Designing a minibinder against the spore protein Tlp

The target is Tlp, a small acid-soluble spore protein from the Bacillaceae. Its site is a long, mostly helical surface where hydrophobic side chains lie among charged and polar ones.

Target sequence: MSHSNEHQMKKNTAQNIAAANEHATKVAKMEQMVNNTMDNIHEANESLDHAESAAQIEKIKANNEKRQESIEGFKREIAEEQSFL

The starting design is a 92-residue minibinder that meets this surface with its first two helices and nearby loops.

Starting sequence: SDDEIKKTVLDTLTKALKKADKALKKFEEDLEDDEDAENQKDLIKMLRKRIKVILKQIRQAKASGLLDDSTTASLEAAFKAIFARASKILSN

A model of the two together, with the target as the first chain:
Amino acid sequence: MSHSNEHQMKKNTAQNIAAANEHATKVAKMEQMVNNTMDNIHEANESLDHAESAAQIEKIKANNEKRQESIEGFKREIAEEQSFL
Amino acid sequence: SDDEIKKTVLDTLTKALKKADKALKKFEEDLEDDEDAENQKDLIKMLRKRIKVILKQIRQAKASGLLDDSTTASLEAAFKAIFARASKILSN
Repeated sequence: MSHSNEHQMKKNTAQNIAAANEHATKVAKMEQMVNNTMDNIHEANESLDHAESAAQIEKIKANNEKRQESIEGFKREIAEEQSFL
Repeated sequence: SDDEIKKTVLDTLTKALKKADKALKKFEEDLEDDEDAENQKDLIKMLRKRIKVILKQIRQAKASGLLDDSTTASLEAAFKAIFARASKILSN
């Protein structure tokens, strides 16, 4: 009786730790998406040096604004995922 | 068995420690770019929140008999060190 209850409590504790690890894994993937999007912004900014028109410059800047919005979205998703911890 | 549960918990927490250390190092590297600094500091704040959860889980694992005192102390010290490094970065 006492050993069965202790074993179940250990299993419950281990399950909680595993569930938290699963949430942390999802967070790590979204952190990678933030890093990848920041890299894309840097690559786009480098292409500004080669832009030949005001229209090209505005298109590059508009795309980077969308990329920044995506980063903010990922950060909100990370915060939501961590609220389950 | 109890031994399998203990092994799984230890492996999970040990991997979480390595991941936390790696993540902070990556965020520290990316702080060199002023454009990246705000995003990286936000990620560091989120990492600190995860470390707080892990520290609570370490205490719960000890209380449940899944970790001995020596292992508990070692894991707690390591996670607290990462938390302190992260906090120092954010205090700049």

Every structure and every change in binding here comes from computation, and none has been measured. Each candidate adds mutations to the template, the best design so far, and is compared with it. Mutations always refer to the binder.

1. Does N39A improve binding to the target? Result: No, it is predicted to make binding worse. Asn39, in the binder's second helix, rests against the target's Met38 and hydrogen-bonds to its Lys75. Alanine still reaches the methionine, but a methyl group cannot accept a hydrogen bond. Losing that link to the lysine is the likely cost, and the template keeps Asn39.

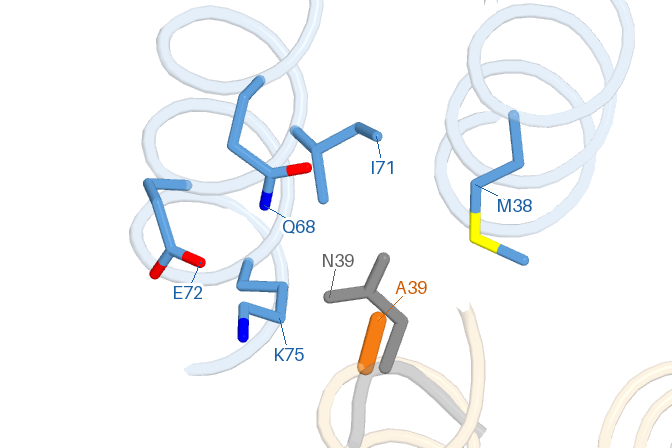
N39A is shown near the target's Met38 and Lys75, with the old side chain gray, the new one orange and target residues blue, as in all the close-ups. Each close-up shows one of several predicted models, with close polar atoms joined by dashes; the description keeps to bonds found in a majority of the models.

2. Does S64N help or hurt? Result: Neither, according to the prediction. Ser64, at the end of the binder's second helix, hydrogen-bonds to the target's Thr13, and asparagine does the same. One small polar group seems to stand in for another, so the template is unchanged.

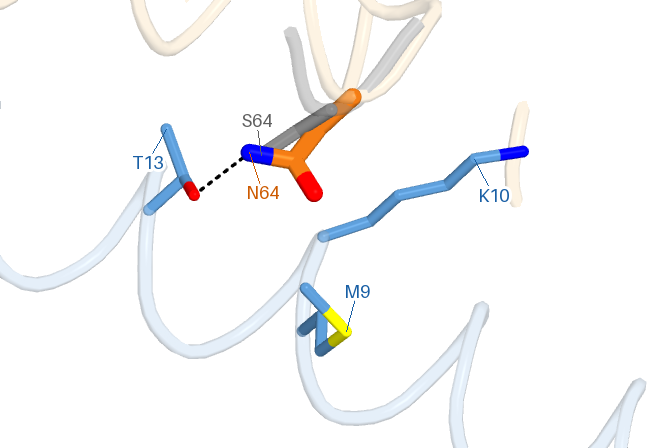
S64N is shown with the target's Met9, Lys10 and Thr13.

3. Does K26T affect how the binder binds the target? Result: It doesn't appear to, as modelled. Lys26, in the first helix, only grazes the target's Asn35, and so does threonine. There is apparently little to lose here by shortening the side chain and removing its charge. Lys26 stays.

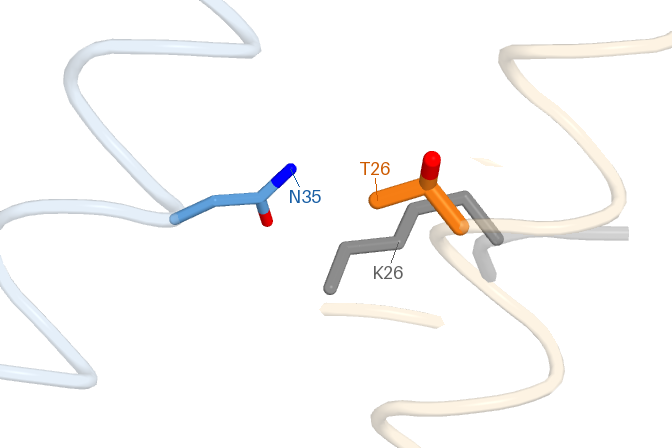
K26T is shown beside the target's Asn35.

4. Does K49Y improve binding to the target? Result: Yes, binding is predicted to improve. Lys49, in the second helix, makes only glancing contact with the target's Gln82. Tyrosine lies against both Gln82 and Leu85 of the target. A broad aromatic ring can cover a leucine and the flank of a glutamine better than a flexible, charged chain, which probably explains the gain. This candidate becomes the template.

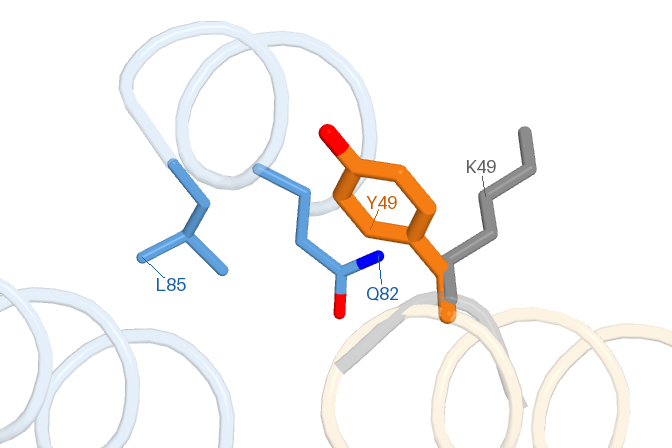
K49Y is shown with the target's Gln82 and Leu85.

5. Does L43E+R50M+S64N help or hurt? Result: It hurts badly in the prediction. The candidate has no reliable bound position, so we can read only the old contacts. Leu43, in the second helix, sits against the target's Val34. Arg50, further along, lies across the target's Ala24, Val27, Gln82 and Leu85, forms a salt bridge with Glu31 and hydrogen-bonds to Gln82. Glutamate would bring a charge to a hydrophobic contact, and methionine can supply neither of arginine's polar bonds. S64N was neutral alone on the earlier template, so suspicion falls on the other two mutations, which we cannot separate. None is kept.

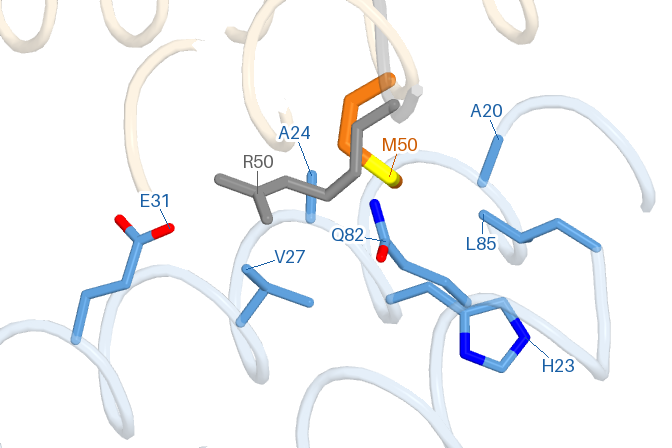
R50M, one of this candidate's mutations, is shown with target residues including Val27, Glu31 and Gln82.

6. Does E35D change how well the binder holds the target? Result: It doesn't appear to, with computed binding about the same. Glu35, in the loop between the first two helices, brushes the target's His42 and Asn45. The shorter aspartate keeps the charge and brushes only His42. So faint a contact seems to matter little, and Glu35 remains.

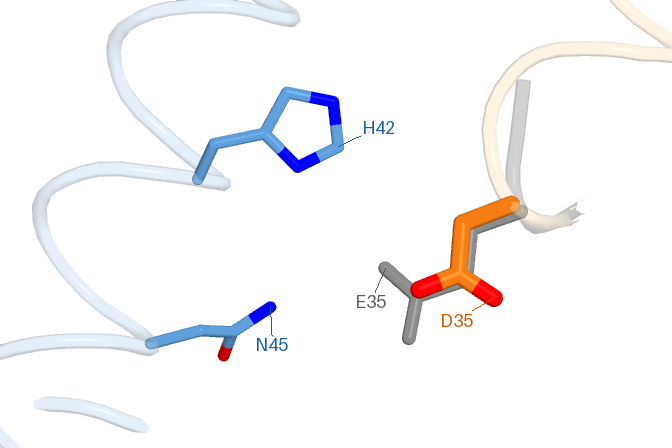
E35D is shown with the target's His42 and Asn45.

7. Does M46K improve binding to the target? Result: No, it is predicted to make binding much worse. Met46, in the second helix, nestles against the target's Lys75 and Ile78, with a backbone hydrogen bond to Gln82. Lysine touches Ile78 and Gln82 but loses both that bond and the contact with Lys75. Other contacts shift too: the binder's Val9 and Thr12 leave the target's Ile17, while its Ile5 and Leu43 pick up neighbors. A positive charge beside an isoleucine and another lysine plausibly unsettles the whole fit. Met46 stays.

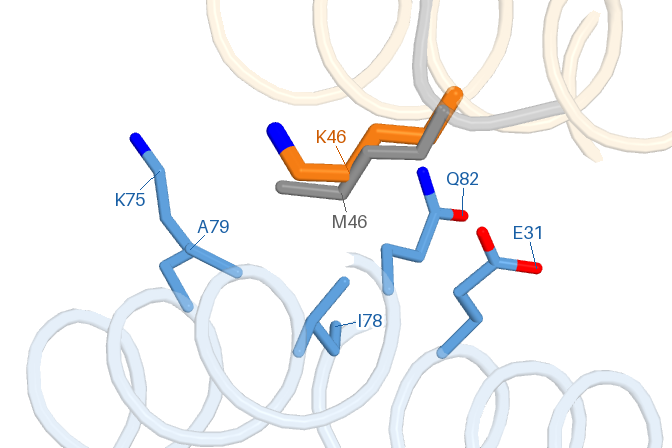
M46K is shown with target residues including Lys75, Ile78 and Gln82.

8. Does K19R+Y49R+A61R help or hurt? Result: It hurts, with a large predicted loss. No trustworthy arrangement of the complex emerges. In the template, Lys19 of the first helix skims the target's Thr25, Ala61 of the second skims its Thr13 and Ile17, and Tyr49 covers its Gln82 and Leu85. Y49R gives up the ring that helped in candidate 4, and A61R puts a long charged chain where a methyl group was. Either could contribute, but no mutation can be singled out. The template stands.

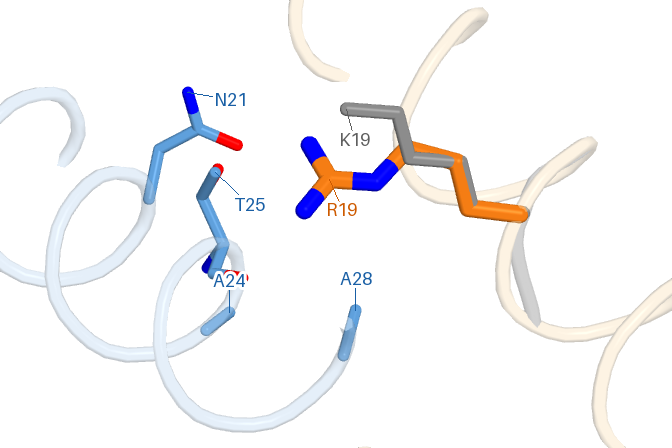
K19R is shown near the target's Asn21, Ala24, Thr25 and Ala28, with the candidate laid onto the template's pose.

9. Does L13F affect binding to the target? Result: It doesn't appear to, in the prediction. Leu13, in the first helix, just reaches the target's Ile17, whereas phenylalanine settles against it. The contacts do not explain why this closer hydrophobic fit brings no gain. Leu13 is retained.

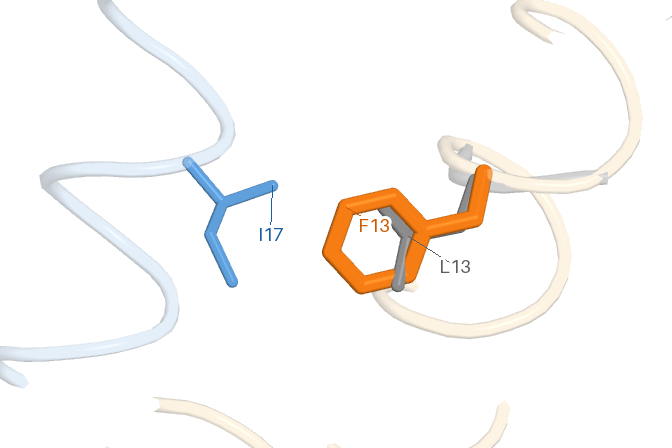
L13F is shown beside the target's Ile17.

10. Does D33E+L43G+Q57M improve binding to the target? Result: No, modelled binding is far worse. In the loop, Asp33 hydrogen-bonds to the target's His42, while glutamate finds no lasting partner. Glycine at 43 gives up the target's Val34 and only grazes its Glu31. In the second helix, methionine at 57 keeps glutamine's contact with the target's Ile17 and adds Asn16. The binder's Asp42 and Met46 also stop packing against the target's Lys75, and its Tyr49 against Gln82. Glycine leaves a gap and tends to destabilize helices, so it is a reasonable suspect, though not an isolated one. All three mutations are dropped.

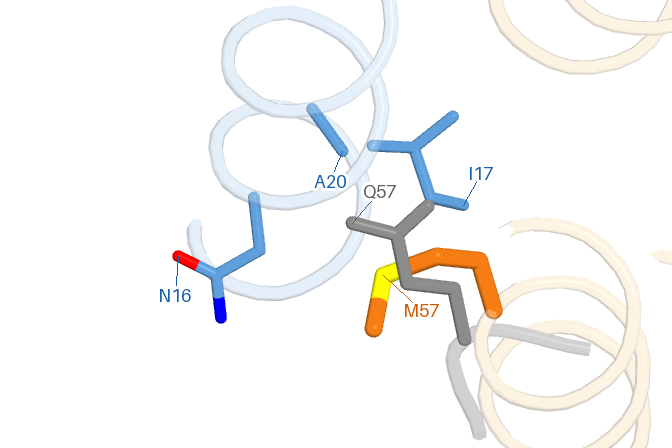
Q57M, one of this candidate's mutations, is shown with the target's Asn16, Ile17 and Ala20.

11. Does L66K help or hurt? Result: It is predicted to hurt severely. Leu66, in the loop after the second helix, lies against the target's Lys10 and Thr13. With lysine there, the binder cannot be placed on the target with any confidence. The likely reason is that leucine suits the nonpolar parts of those side chains, whereas lysine brings like charges together. Leu66 stays.

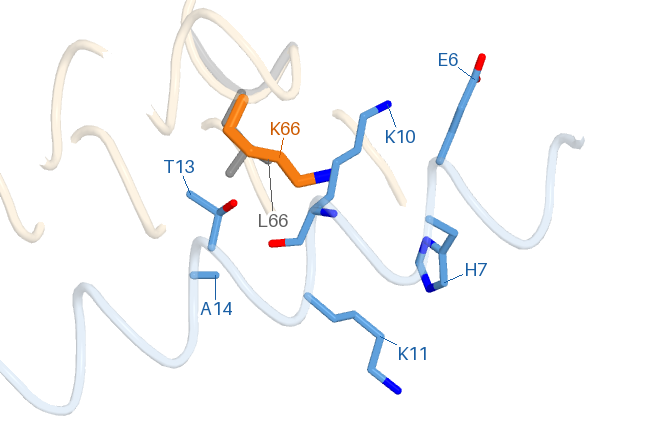
L66K is shown near target residues including Lys10 and Thr13, with the candidate laid onto the template's pose.

12. Does F27M affect how the binder binds the target? Result: It doesn't appear to, by this computation. Phe27, in the first helix, leans on the target's Glu31. Methionine hardly reaches it, but the binder's Leu43 now rests against that glutamate and may make up the difference. The template keeps Phe27.

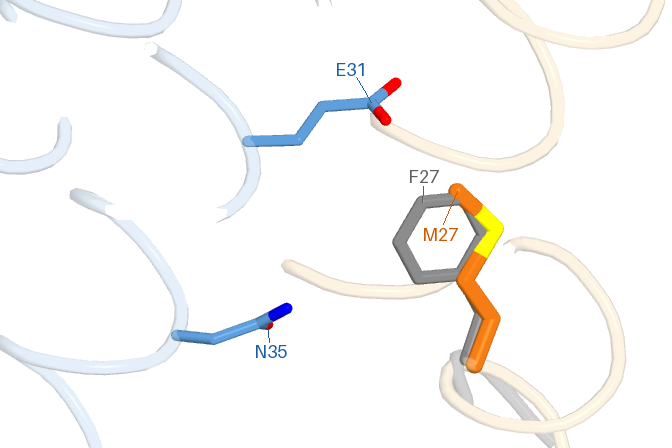
F27M is shown with the target's Glu31 and Asn35.

13. Does E35A improve binding to the target? Result: No, it is predicted to be roughly neutral. Alanine loses the loop glutamate's faint contacts with the target's His42 and Asn45 and makes no stable ones of its own. Together with candidate 6, this suggests that neither length nor charge matters much here. The template is unchanged.

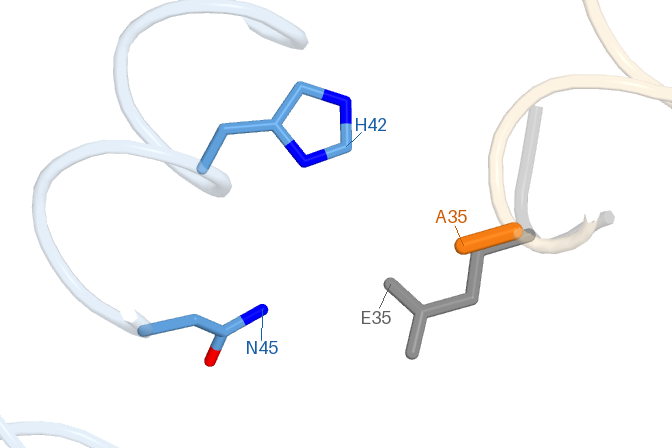
E35A is shown with the target's His42 and Asn45.

14. Does D2N+K26Q+R50W help or hurt? Result: It hurts, and the predicted drop is large. Asp2, at the start of the first helix, hydrogen-bonds to the target's His7 and forms a salt bridge with its Lys10, while neutral asparagine merely brushes Lys10. Glutamine at 26 loosens the contact with the target's Asn35. Tryptophan at 50 touches the target's Ala24 and Leu85 but loses Val27 and the bonds to Glu31 and Gln82. New contacts elsewhere, including a hydrogen bond from the binder's Lys19 to the target's Thr25, do not compensate. The lost charge pairs are a plausible cause, though their shares are unknown. Nothing is carried forward.

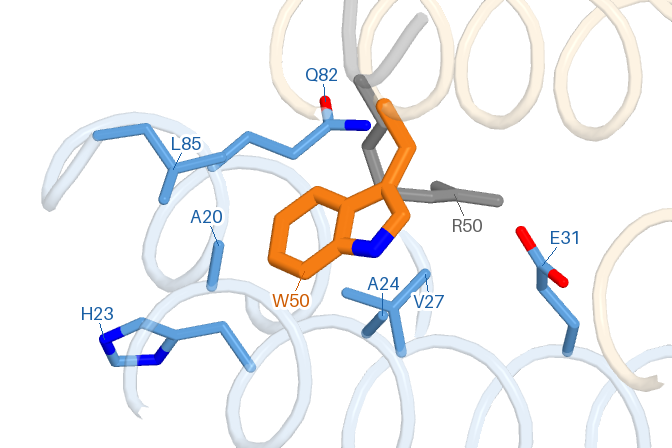
R50W, one of this candidate's mutations, is shown with target residues including Ala24, Glu31 and Leu85.

15. Does F27Y+R50Q+Q57L affect binding to the target? Result: It seems to, as predicted binding weakens sharply. Tyrosine at 27 hydrogen-bonds to the target's Glu31, and leucine at 57 rests on its Asn16 and Ile17. Glutamine at 50, shorter than arginine and uncharged, loses the salt bridge to Glu31 and only skims the target's Ala24, Gln82 and Leu85. The binder's Asp33 also loses its bond to the target's His42. Every candidate so far that replaces Arg50 fares poorly, which suggests it matters, although other mutations always come with the change. The template stays as it is.

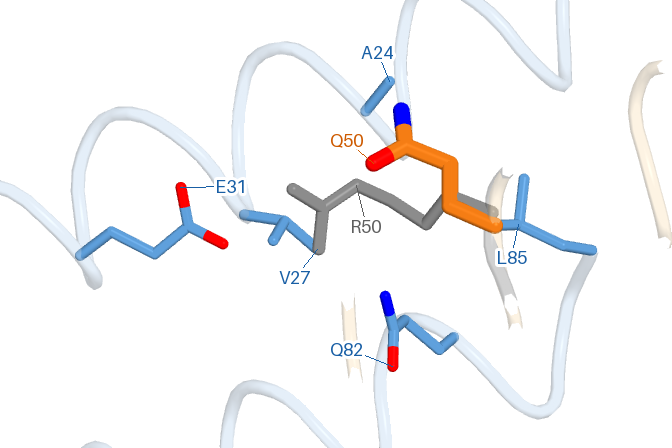
R50Q, one of this candidate's mutations, is shown with the target's Ala24, Val27, Glu31, Gln82 and Leu85.

16. Does A23S+D36N+S64A improve binding to the target? Result: Yes, the prediction is for stronger binding. Ala23, in the first helix, has no consistent target contact, whereas serine hydrogen-bonds to the target's Glu31. In the loop, asparagine at 36 still rests on the target's Met38 but trades aspartate's bond to His42 for one to the Met38 backbone, where an amide can act as donor. Alanine at 64 replaces the hydrogen bond to the target's Thr13 with a nonpolar contact. Elsewhere the binder's Lys26 gains a salt bridge to the target's Asp39, although the binder's Asp30 comes near that same negative charge, and its Asp33 and Gln40 lose hydrogen bonds. The new polar pairings may outweigh the losses, but the credit belongs to the set. This candidate becomes the template.

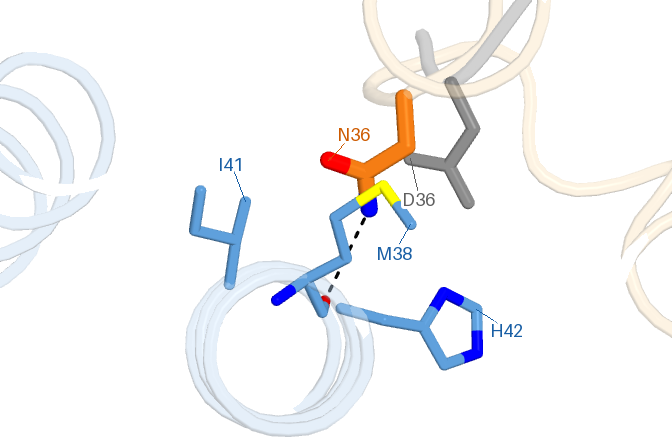
D36N, one of this candidate's mutations, is shown with the target's Met38, Ile41 and His42.

The best design overall is candidate 16, which carries A23S+D36N+K49Y+S64A. It is predicted to bind far better than the starting design, and its interface is modelled with confidence.

Final sequence: SDDEIKKTVLDTLTKALKKADKSLKKFEEDLEDDENAENQKDLIKMLRYRIKVILKQIRQAKAAGLLDDSTTASLEAAFKAIFARASKILSN

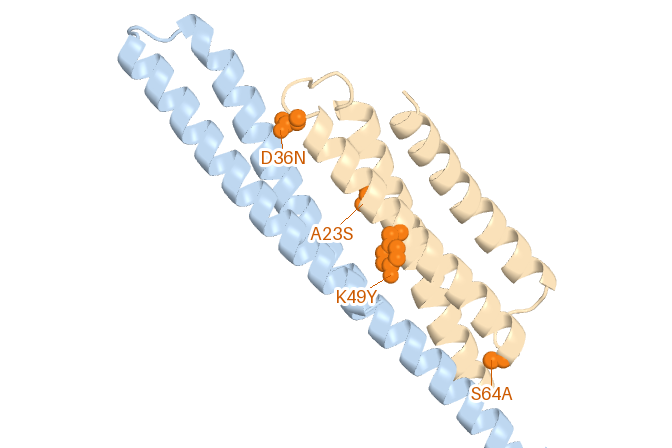
The final complex is shown with the target pale blue, the binder pale orange and the side chains that differ from the start as orange spheres.

What does this target want from a binder? The clearest evidence comes from single mutations. The predictions favor an aromatic ring at binder position 49 over the target's Gln82 and Leu85, and a hydrogen-bond acceptor at 39 for its Lys75. They also favor uncharged, hydrophobic side chains at 46, against the target's Lys75 and Ile78, and at 66, against its Lys10 and Thr13.

Combined mutations give less certain support to the binder's Arg50, which links the target's Glu31 and Gln82, to Leu43 against the target's Val34, and to Asp2 beside the target's Lys10. Ser23, Asn36 and Ala64 are favored as a group. Binder positions 13, 26, 27, 35 and 64 tolerate the single substitutions tried.

The predictions argue against lysine at 46 or 66 and against trimming Asn39 to alanine. More tentatively, they discourage replacing Arg50 or putting a charge or a glycine at 43.